Substitutions in a minibinder against UPF0336 protein H0V13_00105

The target is UPF0336 protein H0V13_00105 from Propionibacteriales.

Target sequence: MPVDPDLAGREFPPTAAYDVSRSQIAAFATAIGDTDPVHHDVDAARAAGHADVVAPVTYPIVVAFRAMRALLEDPEVGIDLRHVIHADQRFESLRPVWAGDSLTARLGVESLRSMGGSDIIATRTELTGSDGELVCTAYAKLAHTPSEPT

Starting binder sequence: MKLTAKEVREMLENEDFEELVEYLLEQMGLDPEEDFYLVVIDWGNRILVIARFGNEIVAGLIIR

The two are predicted to dock like this:
């Protein structure tokens, strides 16, 4: 089934607030092999000038992916997760994510392009704190590729 | 021979996604027949690849 051709420009509902904890930050840092003490030790983070344990600069993917699920799991969109690469993920952050943040994410589809049997979906996800201020904008391209042996 | 961050970025720009996915799964020691979801994060002079299985991050790879 092809991806819904009207996907470009679609906006998805904001996620429920995601409460960022020290343990979540540490687990993410460990999973990606980032051993910097600022991600694990509150005293190290405060000595470096942060309010609390600081997330790695790539941590916003954890929150942004929660918004992405609305797109990926919508049967009317037509994405088969077995055939997706989540590529070209990048972030424009206004500040770091710290333990204690409560983040809401809102996903929008910027464009849809079909080429060579692949669908390329460009997305923009805005992460906001509990005060409503923008923390980070996440940009991604999803490539929906065939799984069939050829 | 292992790909550099520049080479991976070139594959992304050329949209060589199927070849890239096969390469990344091999580098991470992951079975291509399983339902891993890969996220390729380009953050300057490095690329971070995260593999998700269900709701879990199960592997990470830094490419320079």
């Amino acid at each position: 089934m092809p991806v819904d051709p009207d996907l470009a420009g679609r906006e998805f509902p904001p996620t429920a607030a995601y409460d960022v904890s020290r343990s979540q930050i540490a687990a993410f840092a460990t999973a990606i092999g980032d051993t910097d003490p600022v991600h694990h030790d509150v005293d190290a983070a405060r000595a470096a000038g942060h309010a609390d344990v600081v997330a790695p600069v790539t941590y916003p993917i954890v929150v942004a992916f929660r918004a992405m699920r609305a797109l990926l799991e919508d049967p009317e969109v037509g994405i088969d997760l077995r055939h997706v690469i989540h590529a070209d993920q990048r972030f424009e952050s206004l500040r770091p994510v710290w333990a204690g943040d409560s983040l809401t994410a809102r996903l929008g589809v910027e464009s849809l392009r079909s080429m060579g049997g692949s669908d390329i979906i460009a997305t923009r996800t805005e992460l906001t704190g509990s005060d409503g201020e923008l923390v980070c904008t996440a940009y991604a391209k999803l490539a929906h590729t065939p799984s069939e042996p050829t | 021979m292992k790909l550099t961050a520049k080479e991976v970025r070139e594959m992304l720009e050329n949209e060589d996604f199927e070849e890239l996915v096969e390469y990344l799964l091999e580098q991470m020691g992951l079975d291509p027949e399983e339902d891993f979801y890969l996220v390729v994060i380009d953050w300057g002079n490095r690329i971070l690849v995260i593999a998700r299985f269900g709701n879990e991050i199960v592997a990470g790879l830094i490419i320079r």

All structures and binding effects here are computed rather than measured, and they may be mistaken.

Round 1. The starting binder, the first parent, receives E18M and I41W. Glu18 in helix 2 has no steady partner, while Ile41 in strand 1 rests against target Thr58, Ile61 and Gln89. The pair is a probable impairment to binding. No reliable bound arrangement emerges, so the new contacts are unknown. Tryptophan may be too large for the space isoleucine fills, but its effect cannot be separated from that of E18M.

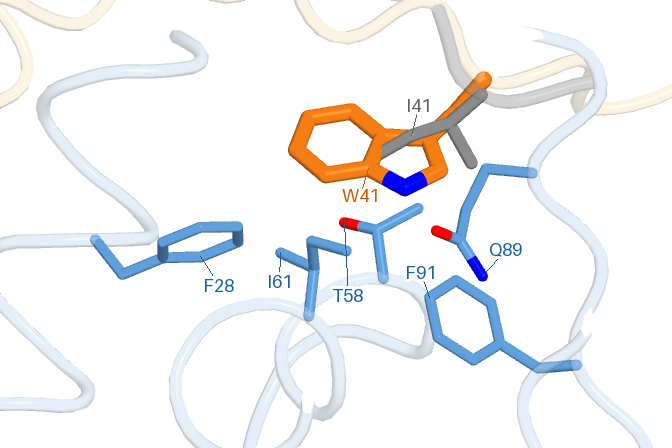
I41W with target Phe28, Thr58, Ile61, Gln89 and Phe91, showing the old side chain in gray, the new in orange and target residues in blue. Here and below, any dashes link polar atoms that lie close in one sampled model; only those that persist from model to model count as bonds in the text.

Round 2. W43E replaces a loop tryptophan lying against target Thr58, and G60V a strand 3 glycine that only grazes target Ala31. The variant is predicted to bind far more tightly and becomes the parent. Glu43 still meets target Thr58, and Val60 covers target Ala31 and Ile32, plausibly filling a hydrophobic gap. Elsewhere, binder Glu18 gains a hydrogen bond to target His83, while binder Val40 loses backbone bonds to target Asp88 and Gln89. Neither substitution can be credited alone.

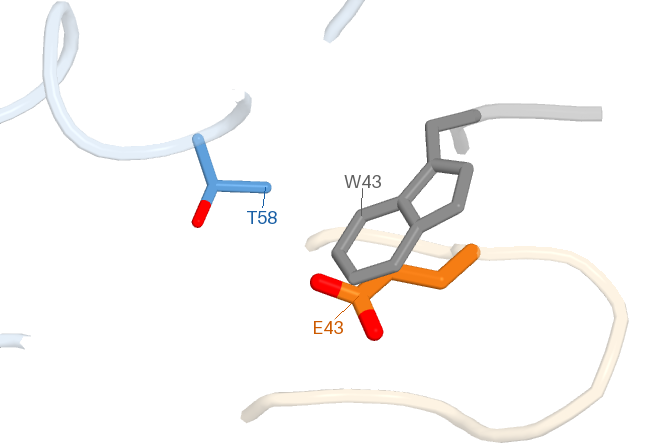
W43E beside target Thr58.

Round 3. V21R alters a helix 2 valine touching target Ile85, and L38V a strand 1 leucine whose backbone pairs with target His86. The expected effect on affinity is beneficial, and both are carried forward. Arg21 hydrogen-bonds to the backbone of target Leu81 and Arg82, while Val38 keeps the pairing and adds contact with target Ile85. Arginine's long reach to backbone carbonyls, valine's preference for strands, or both may account for the gain.

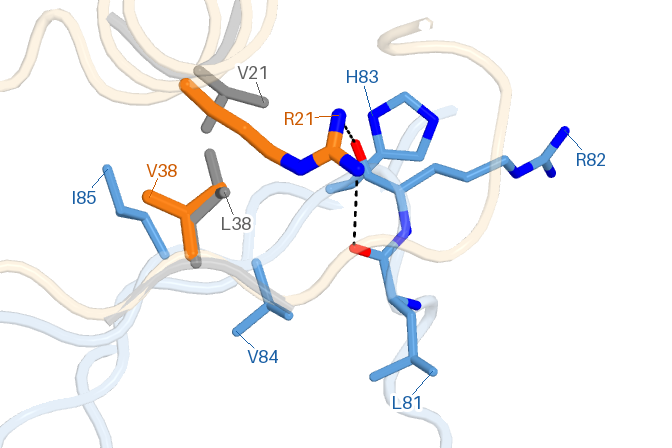
V21R and L38V with the target segment from Leu81 to Ile85.

Round 4. E33W and N55D change two loop residues: Glu33 brushes target Arg82, and Asn55 hydrogen-bonds to target Arg69. For binding this is a probable wash, and the parent stays. Trp33 remains at the margin, while Asp55 forms salt bridges with target Arg66 and Arg69. Such charge pairs may recover little more than the cost of shedding their water.

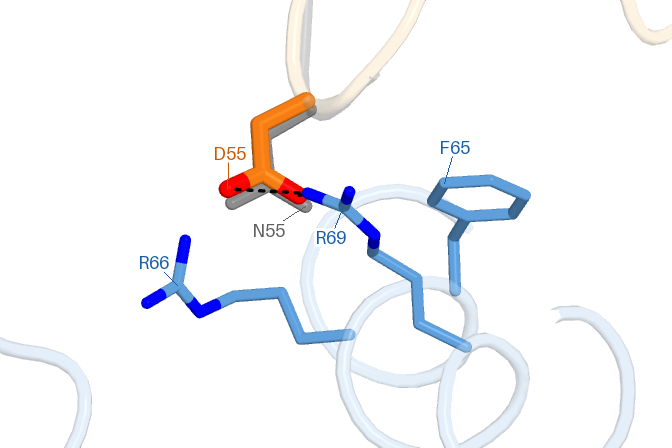
N55D with target Phe65, Arg66 and Arg69.

Round 5. L24F replaces a helix 2 leucine that hardly reaches target Ile85. Y37W replaces a strand 1 tyrosine that sits among target Phe65, Leu72 and Val84 and hydrogen-bonds to target His86. Modelled binding is looser, and neither is kept. Trp37 retains the hydrogen bond but trades target Val84 for Met68 and Leu81. Phe24 settles on target Ile85 as binder Leu20 and Val38 lose it, suggesting that one or both larger side chains displace existing packing.

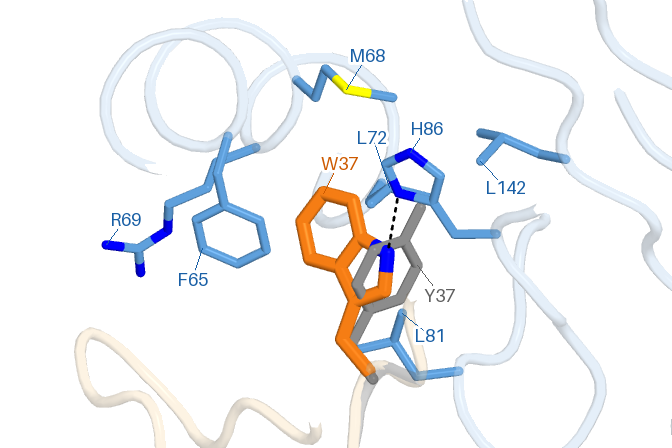
Y37W with target Phe65, Met68, Leu72, Leu81 and His86.

Round 6. F17Y and E18D both fall in helix 2. Phe17 lies against target Ile85, Ser118, Ile120 and Ala143, while Glu18 hydrogen-bonds to target His83 and touches target Thr145. No effect on affinity is expected, and the parent stands. Tyr17 and Asp18 reproduce these contacts, probably because the aromatic ring and the carboxylate are both preserved.

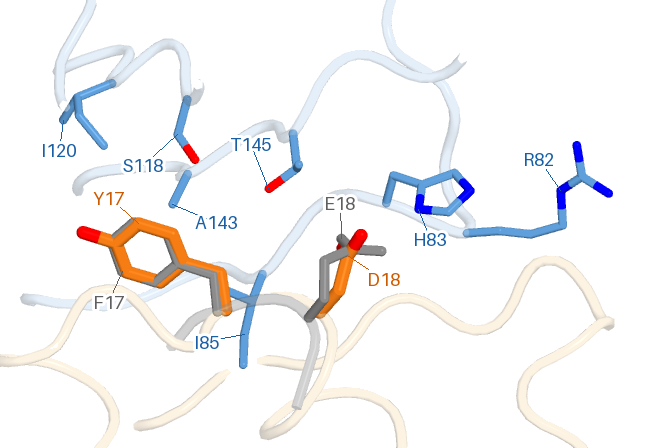
F17Y and E18D with target His83, Ile85, Ser118, Ile120, Ala143 and Thr145.

Round 7. F17H changes the same phenylalanine, and I62L a strand 3 isoleucine in marginal contact with target Ile32. The predicted result for binding is a wash, so neither is retained. His17 keeps target Ile85 and Ala143, loses Ile120 and hydrogen-bonds to Ser118. Leu62 rests more fully on target Ile32. These additions may offset the reduced hydrophobic contact at binder position 17.

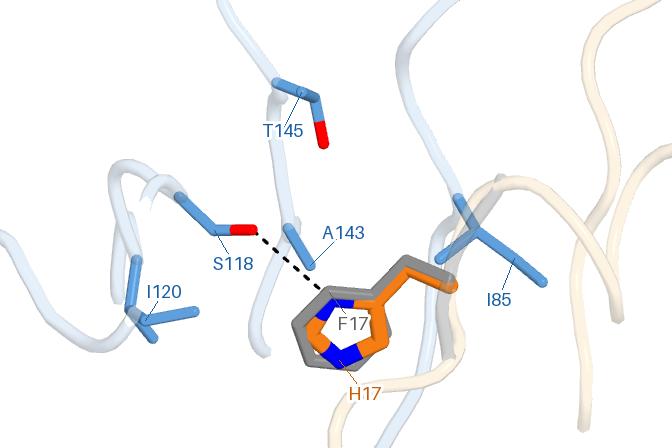
F17H with target Ile85, Ser118, Ile120 and Ala143.

Round 8. L48V shortens a strand 2 leucine that leans on target Ile32. The variant is predicted to bind much like the parent, which remains in place. Val48 reaches the same isoleucine, so a smaller branched side chain appears sufficient for this contact.

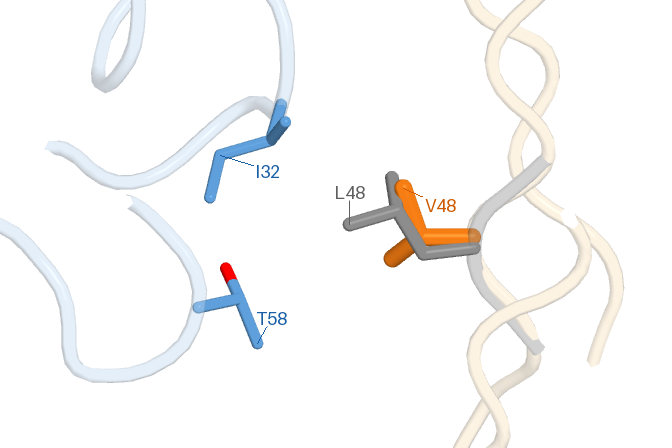
L48V with target Ile32 and Thr58.

Round 9. F17I removes the ring lying against target Ile85, Ser118, Ile120 and Ala143. No change in affinity is expected, and the substitution is set aside. Ile17 keeps target Ile85 and Ala143 and picks up Val84, while binder Glu15 hydrogen-bonds to target Ser118. An aromatic ring therefore seems dispensable here, perhaps because neighbouring contacts adjust.

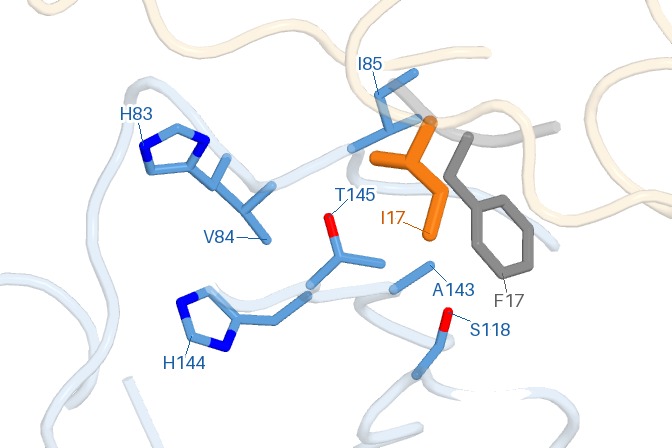
F17I with target Val84, Ile85, Ser118 and Ala143.

Round 10. L48E puts a charge in place of the leucine touching target Ile32. It is a probable wash for binding, and the parent is unchanged. Glu48 still contacts target Ile32 and hydrogen-bonds to target Thr58. Its methylene groups likely stand in for leucine, while the threonine gives the carboxylate a polar partner.

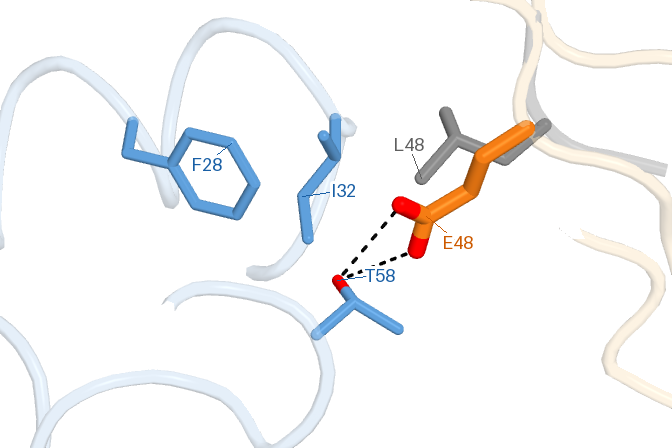
L48E with target Phe28, Ile32 and Thr58.

Round 11. R21Y replaces the helix 2 arginine that hydrogen-bonds to the backbone of target Leu81 and Arg82. The variant is computed to bind more loosely and is dropped. Tyr21 lies against target Arg82 and Ile85 without those bonds, and binder Phe17 and Leu20 lose contact with target Ile85. This single substitution suggests that arginine's backbone bonds matter, although the ring may also crowd its neighbours.

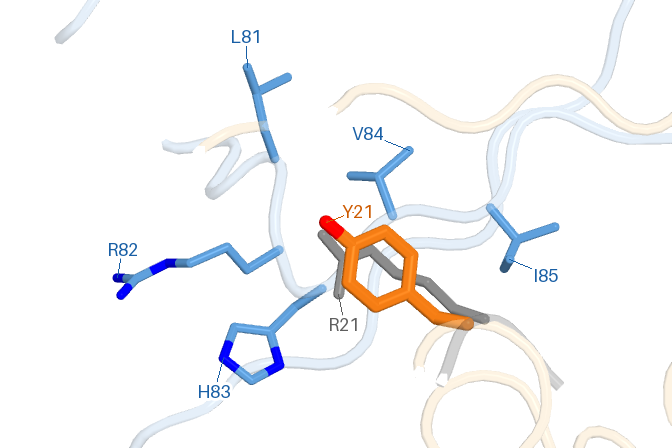
R21Y with target Leu81, Arg82 and Ile85.

Round 12. E18Q neutralizes the glutamate bonded to target His83, and N55Y enlarges the loop asparagine bonded to target Arg69. Expected affinity is about the same, and the parent is retained. Gln18 still touches target His83 and Thr145 but bonds to the backbone of target Arg82. Tyr55 keeps the bond to target Arg69 and also meets Arg66. Both positions seem to accept alternative hydrogen-bonding side chains.

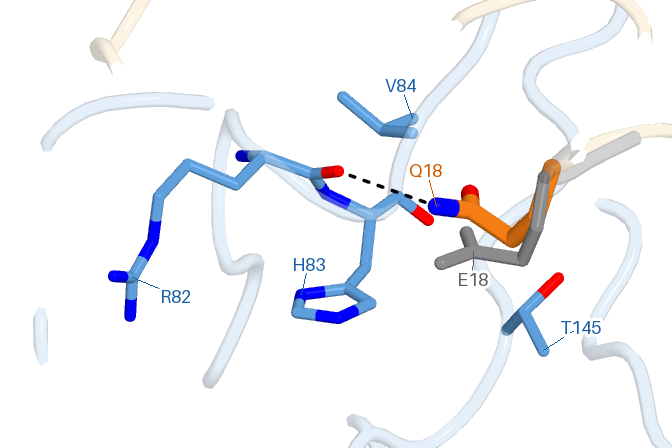
E18Q with target Arg82, His83 and Thr145.

Round 13. F17V shrinks the phenylalanine on the target patch around Ile85, and Y37F removes the hydroxyl from the tyrosine bonded to target His86. Together they probably impair binding, and neither advances. Val17 touches only target Val84 and Ala143. Phe37 keeps its packing partners and adds target Leu142, but loses the hydrogen bond. Either that loss or the thinner coverage of target Ile85 could be responsible.

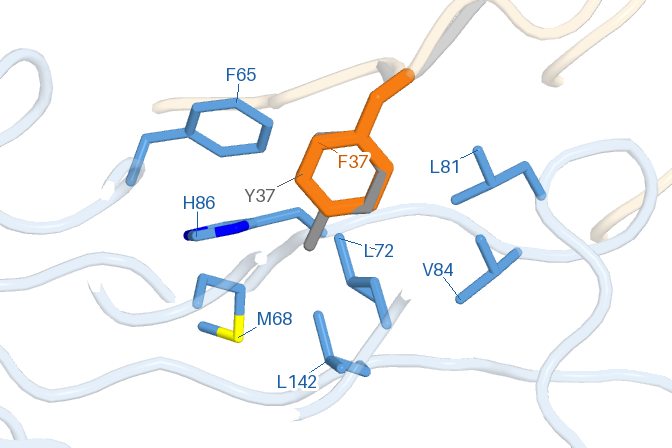
Y37F with target Phe65, Leu72, Val84, His86 and Leu142.

Round 14. L48M exchanges the leucine on target Ile32 for a longer, unbranched side chain. Predicted binding matches that of the parent, which is kept. Met48 spans target Ile32 and Thr58. As with valine and glutamate, the isoleucine contact survives, and reaching the threonine appears to add little.

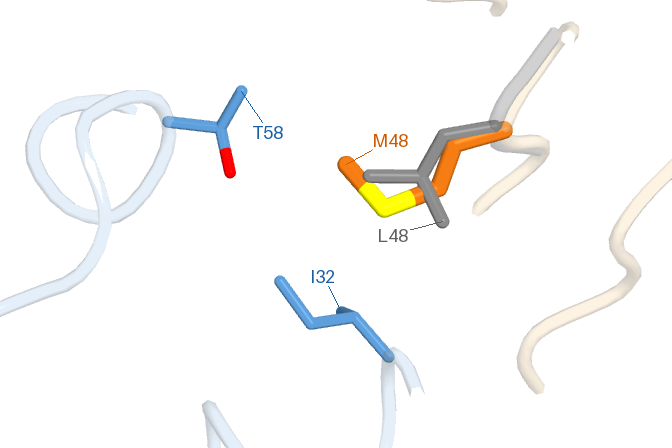
L48M with target Ile32 and Thr58.

Round 15. R52F replaces a strand 2 arginine lying against target Phe65. The predicted effect on affinity is beneficial, and this variant becomes the parent. Phe52 contacts both Ile61 and Phe65 on the target helix, a nonpolar surface that likely suits a ring better than a charged group. Elsewhere, binder Leu12, Arg21 and Leu48 gain contact with target Ala87, Ile85 and Thr58, respectively.

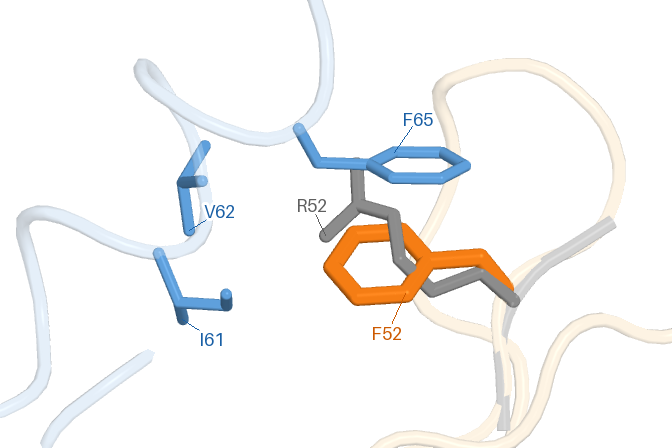
R52F with target Ile61, Val62 and Phe65.

Round 16. I62V trims the strand 3 isoleucine, which in this parent rests on target Ile32. The outcome for binding is a probable wash, and Ile62 stays. Val62 only skims target Ile32, implying that close contact from this position contributes little.

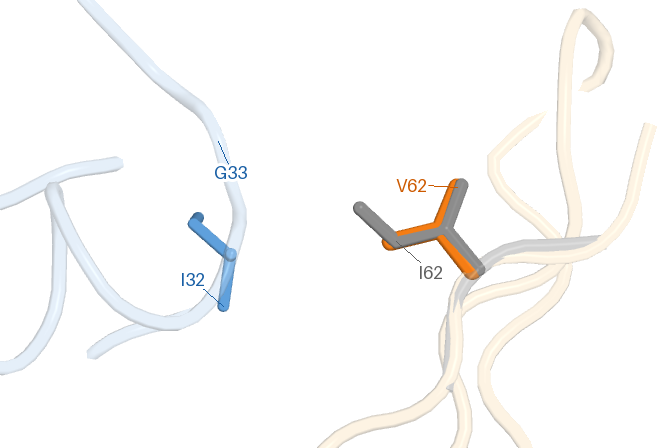
I62V with target Ile32 and Gly33.

Round 17. V38Y replaces the strand 1 valine that touches target Ile85 and pairs with the backbone of target His86. The variant is predicted to bind more loosely and is not kept. Tyr38 preserves the backbone bond, but both it and binder Arg21 lose contact with target Ile85. The large ring probably cannot fit where the compact valine does.

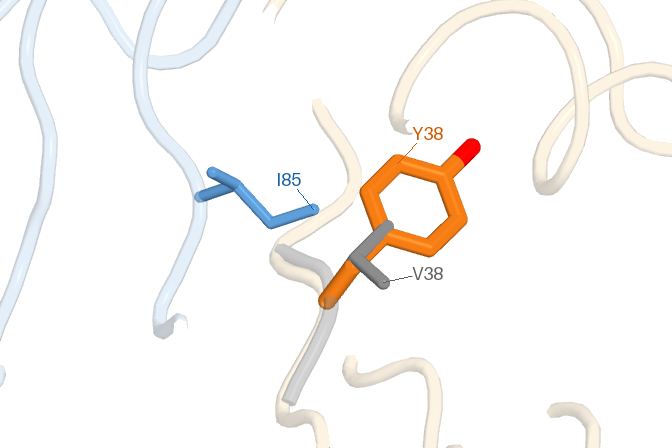
V38Y beside target Ile85.

The best design overall is the round 15 variant, which carries V21R, L38V, W43E, R52F and G60V. It is predicted to bind far better than the starting binder, and its interface is modelled with confidence.

Final binder sequence: MKLTAKEVREMLENEDFEELREYLLEQMGLDPEEDFYVVVIDEGNRILVIAFFGNEIVAVLIIR

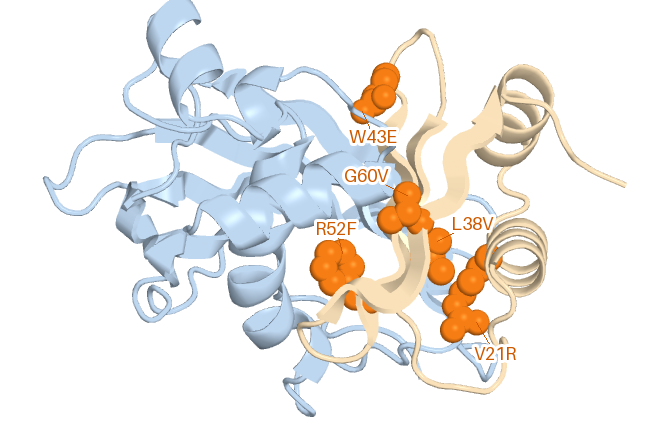
The final complex, with the target in pale blue, the binder in pale orange and side chains that differ from the start as orange spheres.

The predictions favor a binder whose strand 1 pairs with the backbone of target His86, flanked by well-fitted hydrophobic side chains. These include compact Val38 against target Ile85 and Phe52 against target Ile61 and Phe65. They also favor arginine at binder position 21, reaching the backbone of target Leu81 and Arg82. Single substitutions support all three choices. Support for binder Val60 on target Ala31 and Ile32 comes only jointly with Glu43, and the case for retaining binder Tyr37 and Ile41 likewise rests on paired substitutions.

Binder positions 17, 18, 48, 55 and 62 are more permissive. Position 17 accommodates a ring or isoleucine, 18 and 55 several hydrogen-bonding groups, 48 varied side chains that reach target Ile32, and 62 branched aliphatic residues. The predictions argue against tyrosine at 21 or 38 and, less directly, against larger rings at 24, 37 or 41 and the combination of Val17 with Phe37. Extra salt bridges from loop position 55 show no predicted advantage in the pair tried.